# Editing a minibinder against a CBS domain-containing protein

Our target is a CBS domain-containing protein from the bacterial candidate phyla.

Target sequence: MREILDIPVGELMSKPVVTVKTETSIEALTEIMAAHDYNAFPVVNDVGVLQGLVTRLDLFKLYLLPYHRFIPALEATWVSSVGAIMSRGVVALYPVEPAIRAMALMVEHRIRTIPVVTDTTAGTVVVGIVTRRDLAAALKP

Starting binder: QSKKEFVDDIADQFETGVKLAEEAKSEEELYENLEKFLKETYGFDDDEVEDYFDFFLEYFKYIRQ

Predicted complex (target, then binder):
């Protein structure tokens, strides 16, 4: 049990990571989310540098706003991009950091998904994500 | 799954969530009914249920002001 808490997140993280770009349209994001069984997607720039995080709940809320107030025109959702709904200033981890650190950050920041990043000459690029599910699976006997 | 199926699922999750929030007699009942629906119909895990519960809890409180 304690040895599992010391496991580097790089060994626990989900790979390959599916990412989207800040300029990705909501329509394209919907197609990506429909095609992949993930709840959260890192948002990156053209060279893979982390910009933010977008979740199924972010998309859920976006589709519901027009419906909640009146019968919405579906075309209203097509003008928005991932950049408009994504979380910015996200917490990230390096692959060498231990699972216990990921758990601590998830509790402290009330988050369930943390991008895993590495430094390159182009910047700090995304190499994976670590989730509560990944950590829970590692802790099972 | 197709884009249409994904969007239809969102609509169902919303409509059912609103109905459950309106019918629930307590926050606990809302959580239990949402958990059952989301897990059984959509295979949601505990984290996903918690996210949706937090959203519908705000609506539950709003309509009872």
């Amino acid at each position: 049990m304690r040895e599992i808490l010391d496991i580097p997140v790089g060994e626990l993280m989900s790979k390959p990571v599916v990412t989207v770009k800040t300029e990705t349209s909501i329509e394209a994001l919907t197609e990506i989310m429909a095609a992949h069984d993930y709840n959260a997607f890192p948002v990156v720039n053209d060279v893979g540098v982390l910009q933010g995080l977008v979740t199924r709940l972010d998309l859920f809320k976006l589709y519901l706003l027009p419906y909640h107030r009146f019968i919405p025109a579906l075309e209203a959702t097509w003008v928005s991009s991932v950049g408009a709904i994504m979380s910015r200033g996200v917490v990230a981890l390096y692959p060498v950091e231990p699972a216990i650190r990921a758990m601590a950050l998830m509790v402290e920041h009330r988050i369930r998904t943390i991008p895993v990043v590495t430094d390159t000459t182009a910047g700090t690029v995304v190499v994976g994500i670590v989730t509560r599910r990944d950590l829970a699976a590692a802790l099972k006997p | 799954q197709s884009k249409k199926e994904f969007v239809d699922d969102i609509a169902d999750q919303f409509e059912t969530g609103v109905k459950l929030a309106e019918e629930a007699k307590s926050e606990e009942e809302l959580y239990e009914n949402l958990e059952k629906f989301l897990k059984e119909t959509y295979g949601f895990d505990d984290d996903e249920v918690e996210d949706y519960f937090d959203f519908f809890l705000e609506y539950f409180k709003y309509i009872r002001q």

All the structures and binding outcomes here are computed predictions, and none has been measured.

## Helix 3 and the start of the chain

We begin with E48S. The binder's Glu48, in helix 3, rests against target Asn39 and hydrogen-bonds to it. The score is essentially unchanged, so the starting design remains the incumbent, our best so far. Serine keeps the hydrogen bond, which suggests that glutamate's length and charge add little.

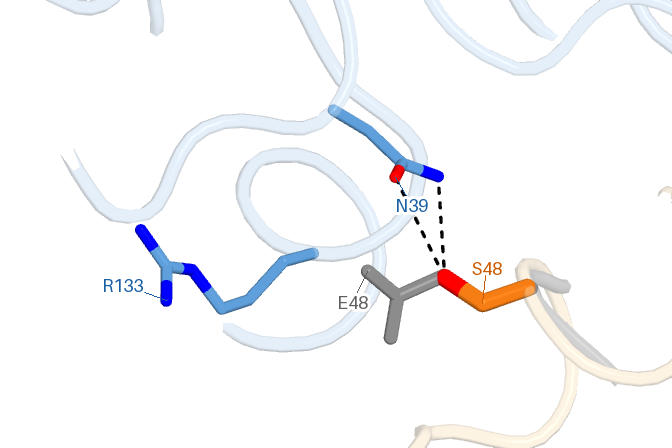
E48S near target Asn39 and Arg133, with the old side chain gray, the new one orange and target residues blue. Only one of the repeated predictions is pictured each time, with dashes for its possible hydrogen bonds; the discussion ignores those that don't recur across predictions.

Next comes F6E/Y52G. Binder Phe6, in helix 1, nestles among target Thr30, Met33, Ala34, Arg56 and Leu59, while Tyr52, in helix 3, meets target Leu57 and Phe60. The result is a large predicted loss. No reliable binding arrangement emerges. A charge in a mostly nonpolar pocket could be responsible, as could a helix-loosening glycine.

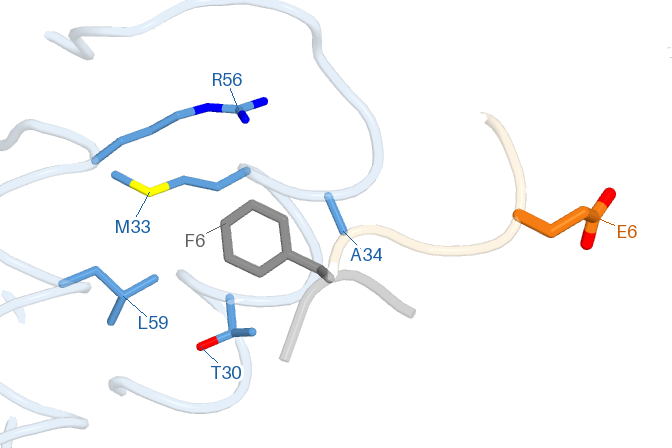
F6E, overlaid on the incumbent's pose, among target Thr30, Met33, Ala34, Arg56 and Leu59.

E48Q turns the acid facing target Asn39 into a neutral amide. This variant scores level with the incumbent. Glutamine touches Asn39 without the hydrogen bond, so that bond also looks dispensable.

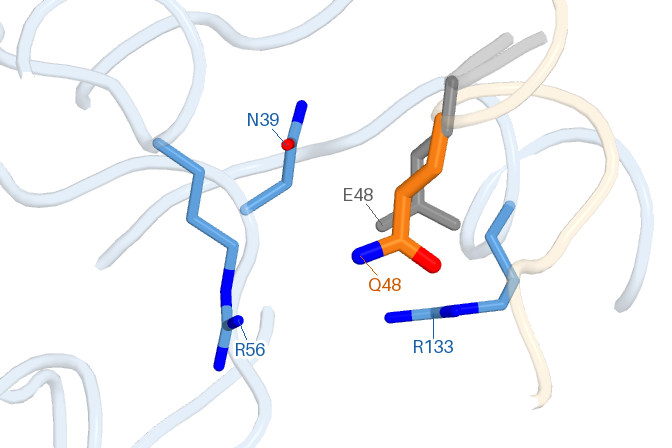
E48Q with target Asn39, Arg56 and Arg133.

S2F enlarges a residue in the binder's opening loop that only grazes target Ala34. The variant is expected to be a weaker binder. Its placement is uncertain, leaving no contacts to explain why.

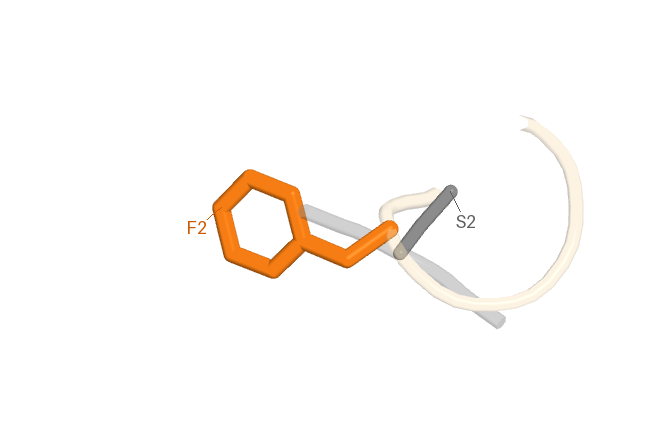
S2F, with no target residue near enough to draw.

In helix 3, F55Q replaces a ring lying against target Phe60, Lys61 and Leu64. Predicted binding holds steady. Glutamine retains only Lys61, so the ring's other contacts apparently contribute little at this stage.

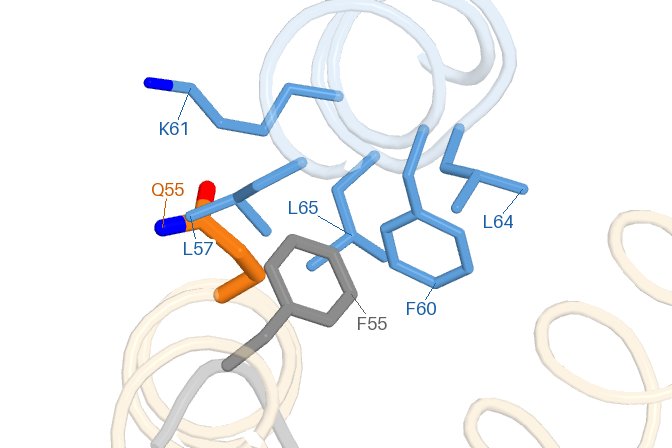
F55Q beside target Leu57, Phe60, Lys61, Leu64 and Leu65.

A turn farther along, Y59N changes a tyrosine with no consistent target contact. We get neither a predicted gain nor a loss. Asparagine finds no lasting partner either, which probably explains the tie.

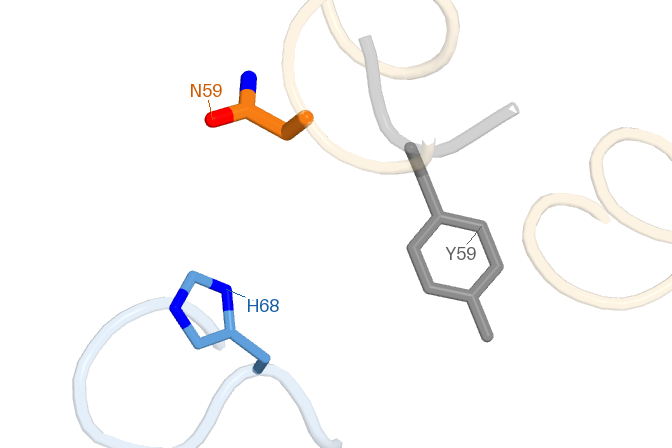
Y59N with target His68.

Now consider F6R/D45M. It replaces the ring in the target's pocket around Met33, along with a loop aspartate that forms a salt bridge to target Arg133. This variant is far inferior by the score. It cannot be placed with confidence. Arginine may be unwelcome among nonpolar groups and beside target Arg56, though we cannot separate the edits.

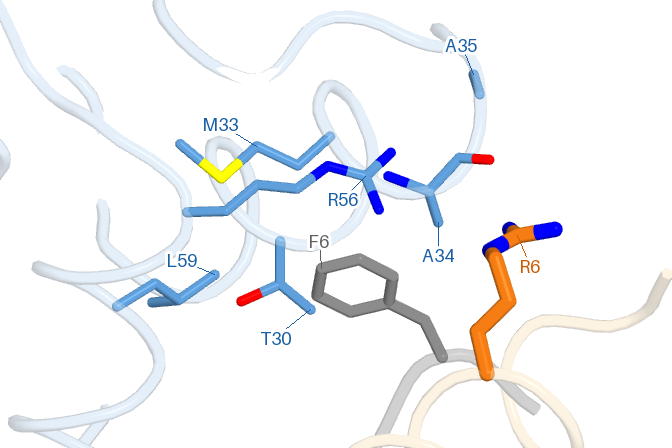
F6R, overlaid on the incumbent's pose, with target residues including Met33, Arg56 and Leu59.

F6H changes that same pocket residue alone, keeping an aromatic ring. We see a large predicted loss. Again there is no trustworthy pose. Histidine is smaller and more polar than phenylalanine, and together with the glutamate and arginine variants, it suggests that this pocket needs a substantial hydrophobic group.

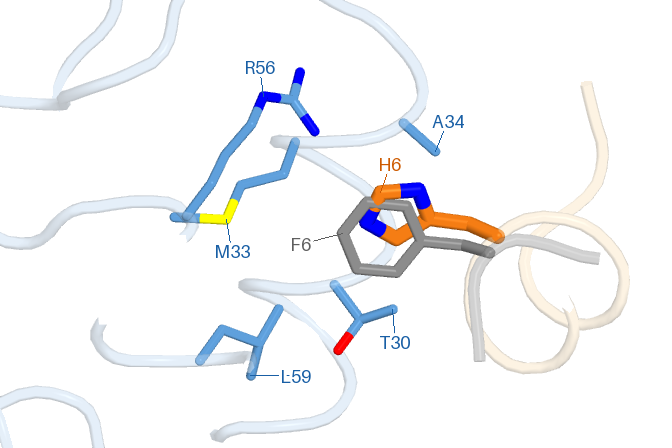
F6H among target Thr30, Met33, Ala34, Arg56 and Leu59.

## The target's charged patches and the surface around Phe60

D47Y alters a helix 3 aspartate that touches target Arg112 and forms a salt bridge with Arg132. The score hardly moves. Tyrosine lies against both arginines, and binder Phe14 picks up target His68, so added packing may offset the missing charge pair.

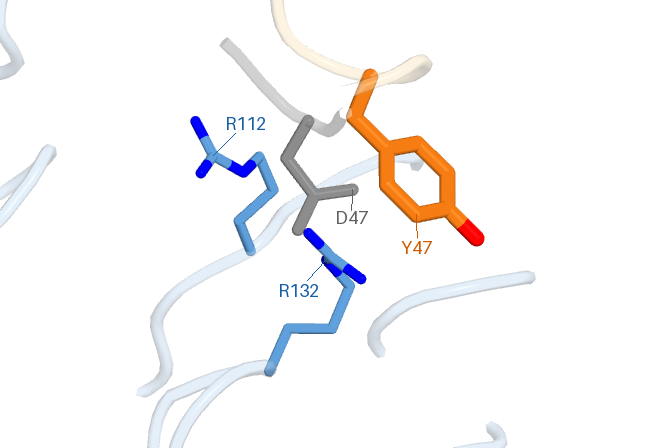
D47Y beside target Arg112 and Arg132.

E15K/Y52H reverses a helix 1 charge that has no regular target partner and replaces the tyrosine against target Leu57 and Phe60. The pair is inferior by the score. With no dependable pose, and neither edit tested alone, the cause stays open.

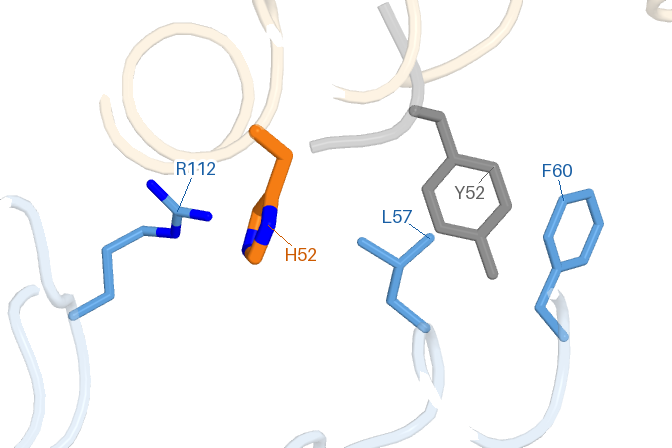
Y52H, overlaid on the incumbent's pose, with target Leu57, Phe60 and Arg112.

In helix 1, K3Y replaces a lysine that pairs with target Glu27 and lies along Thr30 and Glu31. This variant is expected to bind about as well as the incumbent, which is still our starting design. Tyrosine preserves the packing without the salt bridge, suggesting that the charge is optional.

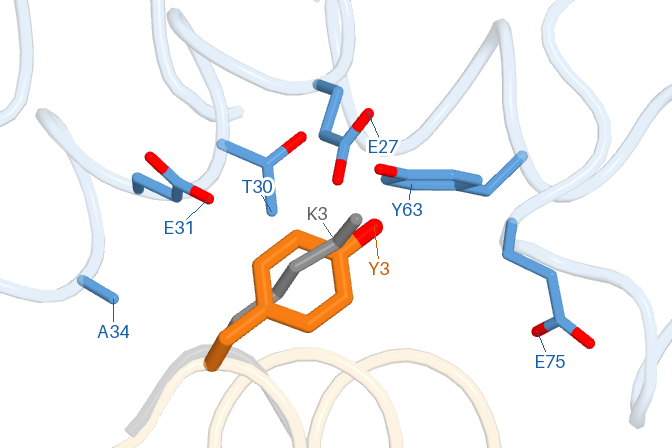
K3Y with target residues including Glu27, Thr30 and Glu31.

F14V/D45Y shrinks a helix 1 residue touching target Phe60, Leu64 and Tyr67, and replaces the loop aspartate paired with target Arg133. It brings a predicted gain and becomes the incumbent. Valine keeps Phe60 and Leu64, while the new tyrosine only brushes target Arg132.

Elsewhere, binder Asp51 gains a salt bridge to target Arg110, and binder Phe55 and Phe56 reach target Leu57 and Leu64, respectively. Binder Ile10 and Phe55 let go of target Phe60. The helices may be settling into a better fit, but neither edit can take the credit alone.

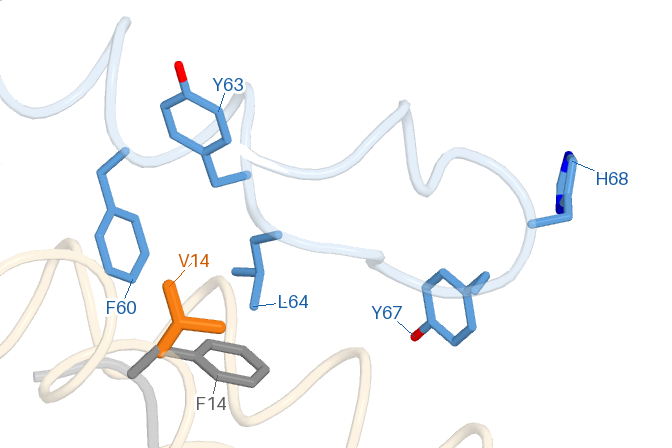
F14V facing target Phe60, Tyr63, Leu64, Tyr67 and His68.

## The acidic stretch of helix 3

On this background, E48D shortens the glutamate that hydrogen-bonds to target Asn39 and now also touches Arg112. By the score it is a tie, and the incumbent stays. Aspartate keeps the hydrogen bond and pairs with target Arg133, while binder Asp51 loses its bridge to target Arg110. The changes plausibly cancel.

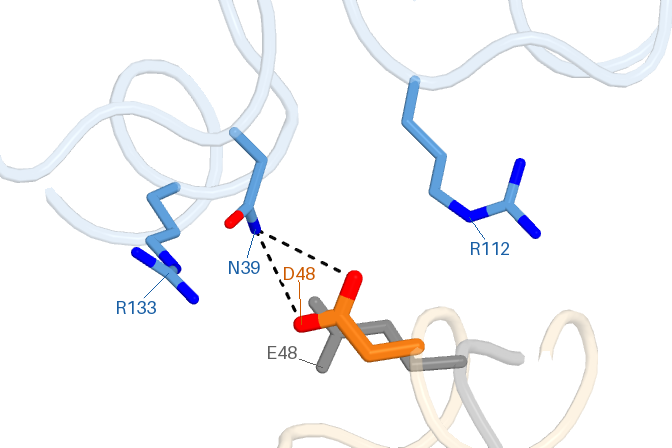
E48D with target Asn39, Arg112 and Arg133.

E48T puts a branched, neutral side chain in place of that same glutamate. Here we have a predicted loss. The bond to target Asn39 survives, but binder Asp47 loses its salt bridges to target Arg112 and Arg132, and binder Asp51 leaves target Leu57. New contacts, including a bridge from binder Glu50 to target Arg112, apparently fail to compensate. Since serine was tolerated earlier, threonine's branching near the backbone may be disturbing the helix.

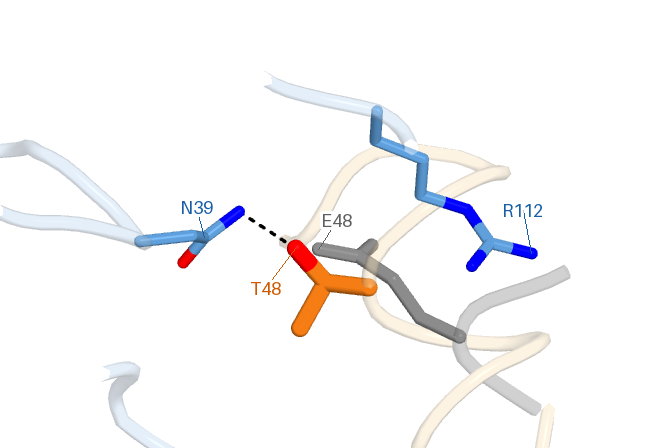
E48T beside target Asn39 and Arg112.

Then comes D51W/E58L. Binder Asp51 touches target Leu57 and pairs with Arg110 and Arg112, whereas binder Glu58 has no stable contact. The variant is expected to be a much weaker binder. Its position on the target is unresolved. Exchanging a small acid for a bulky ring beside arginines is a plausible cause, although E58L may contribute.

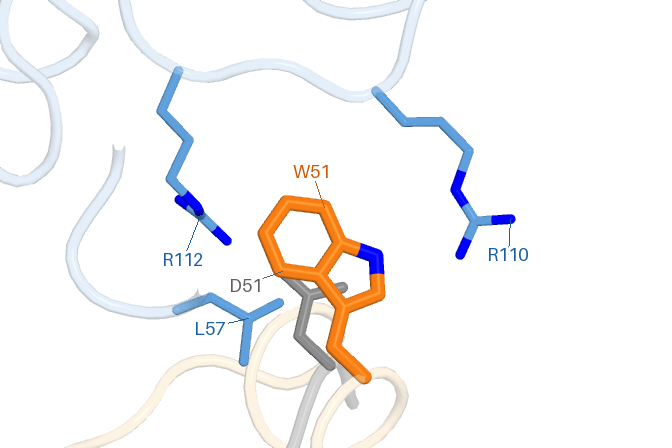
D51W with target Leu57, Arg110 and Arg112.

## The aromatic positions of helix 3 and the preceding loop

Y59L puts leucine in place of the helix 3 tyrosine that lacks a steady partner. The variant is superior by the score, and we carry it forward. Leucine lightly touches target Phe70, and binder Ile10 regains target Phe60. Asparagine made no difference here earlier, so leucine's nonpolar surface or its preference for helices may be what helps.

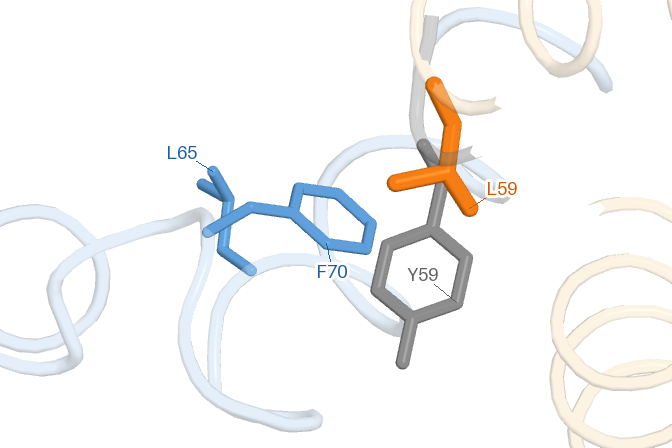
Y59L near target Leu65 and Phe70.

Y45S trims the binder's loop tyrosine, which by now makes no persistent contact with the target. The outcome is a predicted loss, so tyrosine stays. Serine makes no regular contact either, but binder Asp47 and Glu48 lose the salt bridges to target Arg112 that they have in the incumbent. Position 45 may therefore act indirectly, by positioning nearby acids.

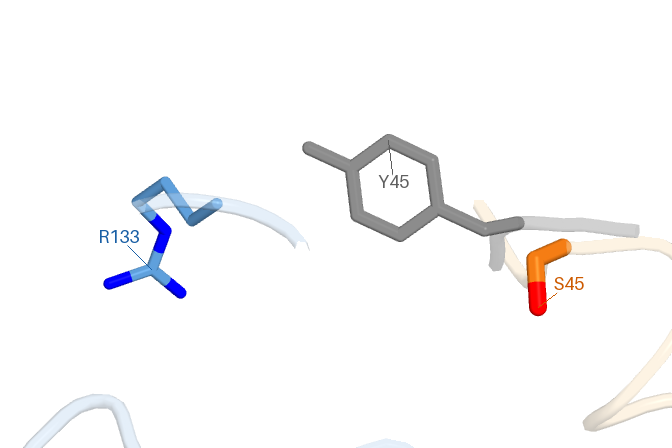
Y45S with target Arg133.

Y52Q exchanges the ring against target Leu57 and Phe60 for a flexible amide. This variant is expected to be a stronger binder and takes over as the incumbent. Glutamine keeps only Phe60. Binder Phe55 reaches target Leu74, binder Glu58 hydrogen-bonds to the backbone of target Ala73, and binder Asp47 adds a backbone hydrogen bond to target Arg112. Meanwhile, binder Ile10 leaves target Phe60, and binder Glu48 loses its bridge to Arg112.

A slimmer, helix-friendly residue may let helix 3 lean toward the target's loop. Glycine and histidine suit helices less well, but each came with another edit, so that comparison is tentative.

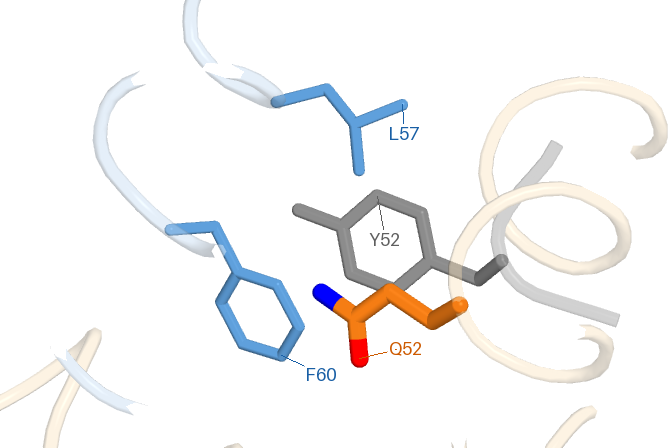
Y52Q beside target Leu57 and Phe60.

## The whole interface

The best design overall carries F14V/D45Y/Y52Q/Y59L. It is far superior to the start by the score, and its interface is predicted with confidence.

Final sequence: QSKKEFVDDIADQVETGVKLAEEAKSEEELYENLEKFLKETYGFYDDEVEDQFDFFLELFKYIRQ

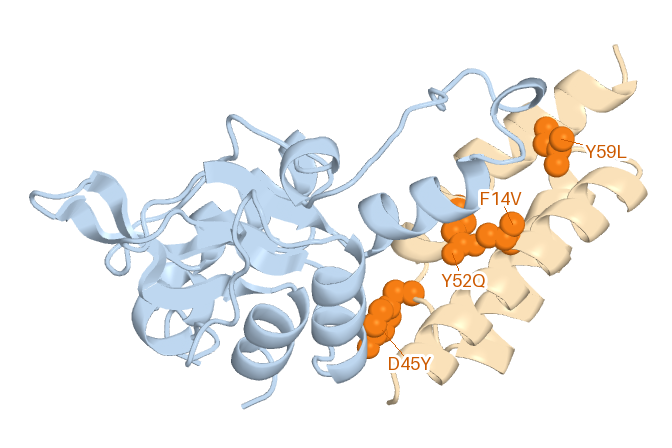
The final complex, with the target pale blue, the binder pale orange and side chains that differ from the start as orange spheres.

So what does this target want? Most clearly, the predictions favor phenylalanine at binder position 6, in the pocket around target Met33 and Leu59. They also favor nonpolar cover over target Phe60, Tyr63, Leu64 and Tyr67, supplied largely by binder Val7, Ile10, Val14, Val18 and Phe56. Binder Phe55, Glu58, Leu59 and Tyr62 extend the interface along target Phe70 to Leu74. Bigger is not always better: glutamine at 52 and leucine at 59 each outscore tyrosine.

Facing the target's arginines, the best design keeps Asp47 and Asp51, apparently supported by its Tyr45. Single edits suggest that the charges at binder positions 3, 47 and 48 are negotiable, at least in the starting design.

The predictions argue against polar or charged residues at binder position 6, phenylalanine at 2, serine at 45 and threonine at 48. Less certainly, because it was never tested alone, they also discourage a bulky replacement for Asp51.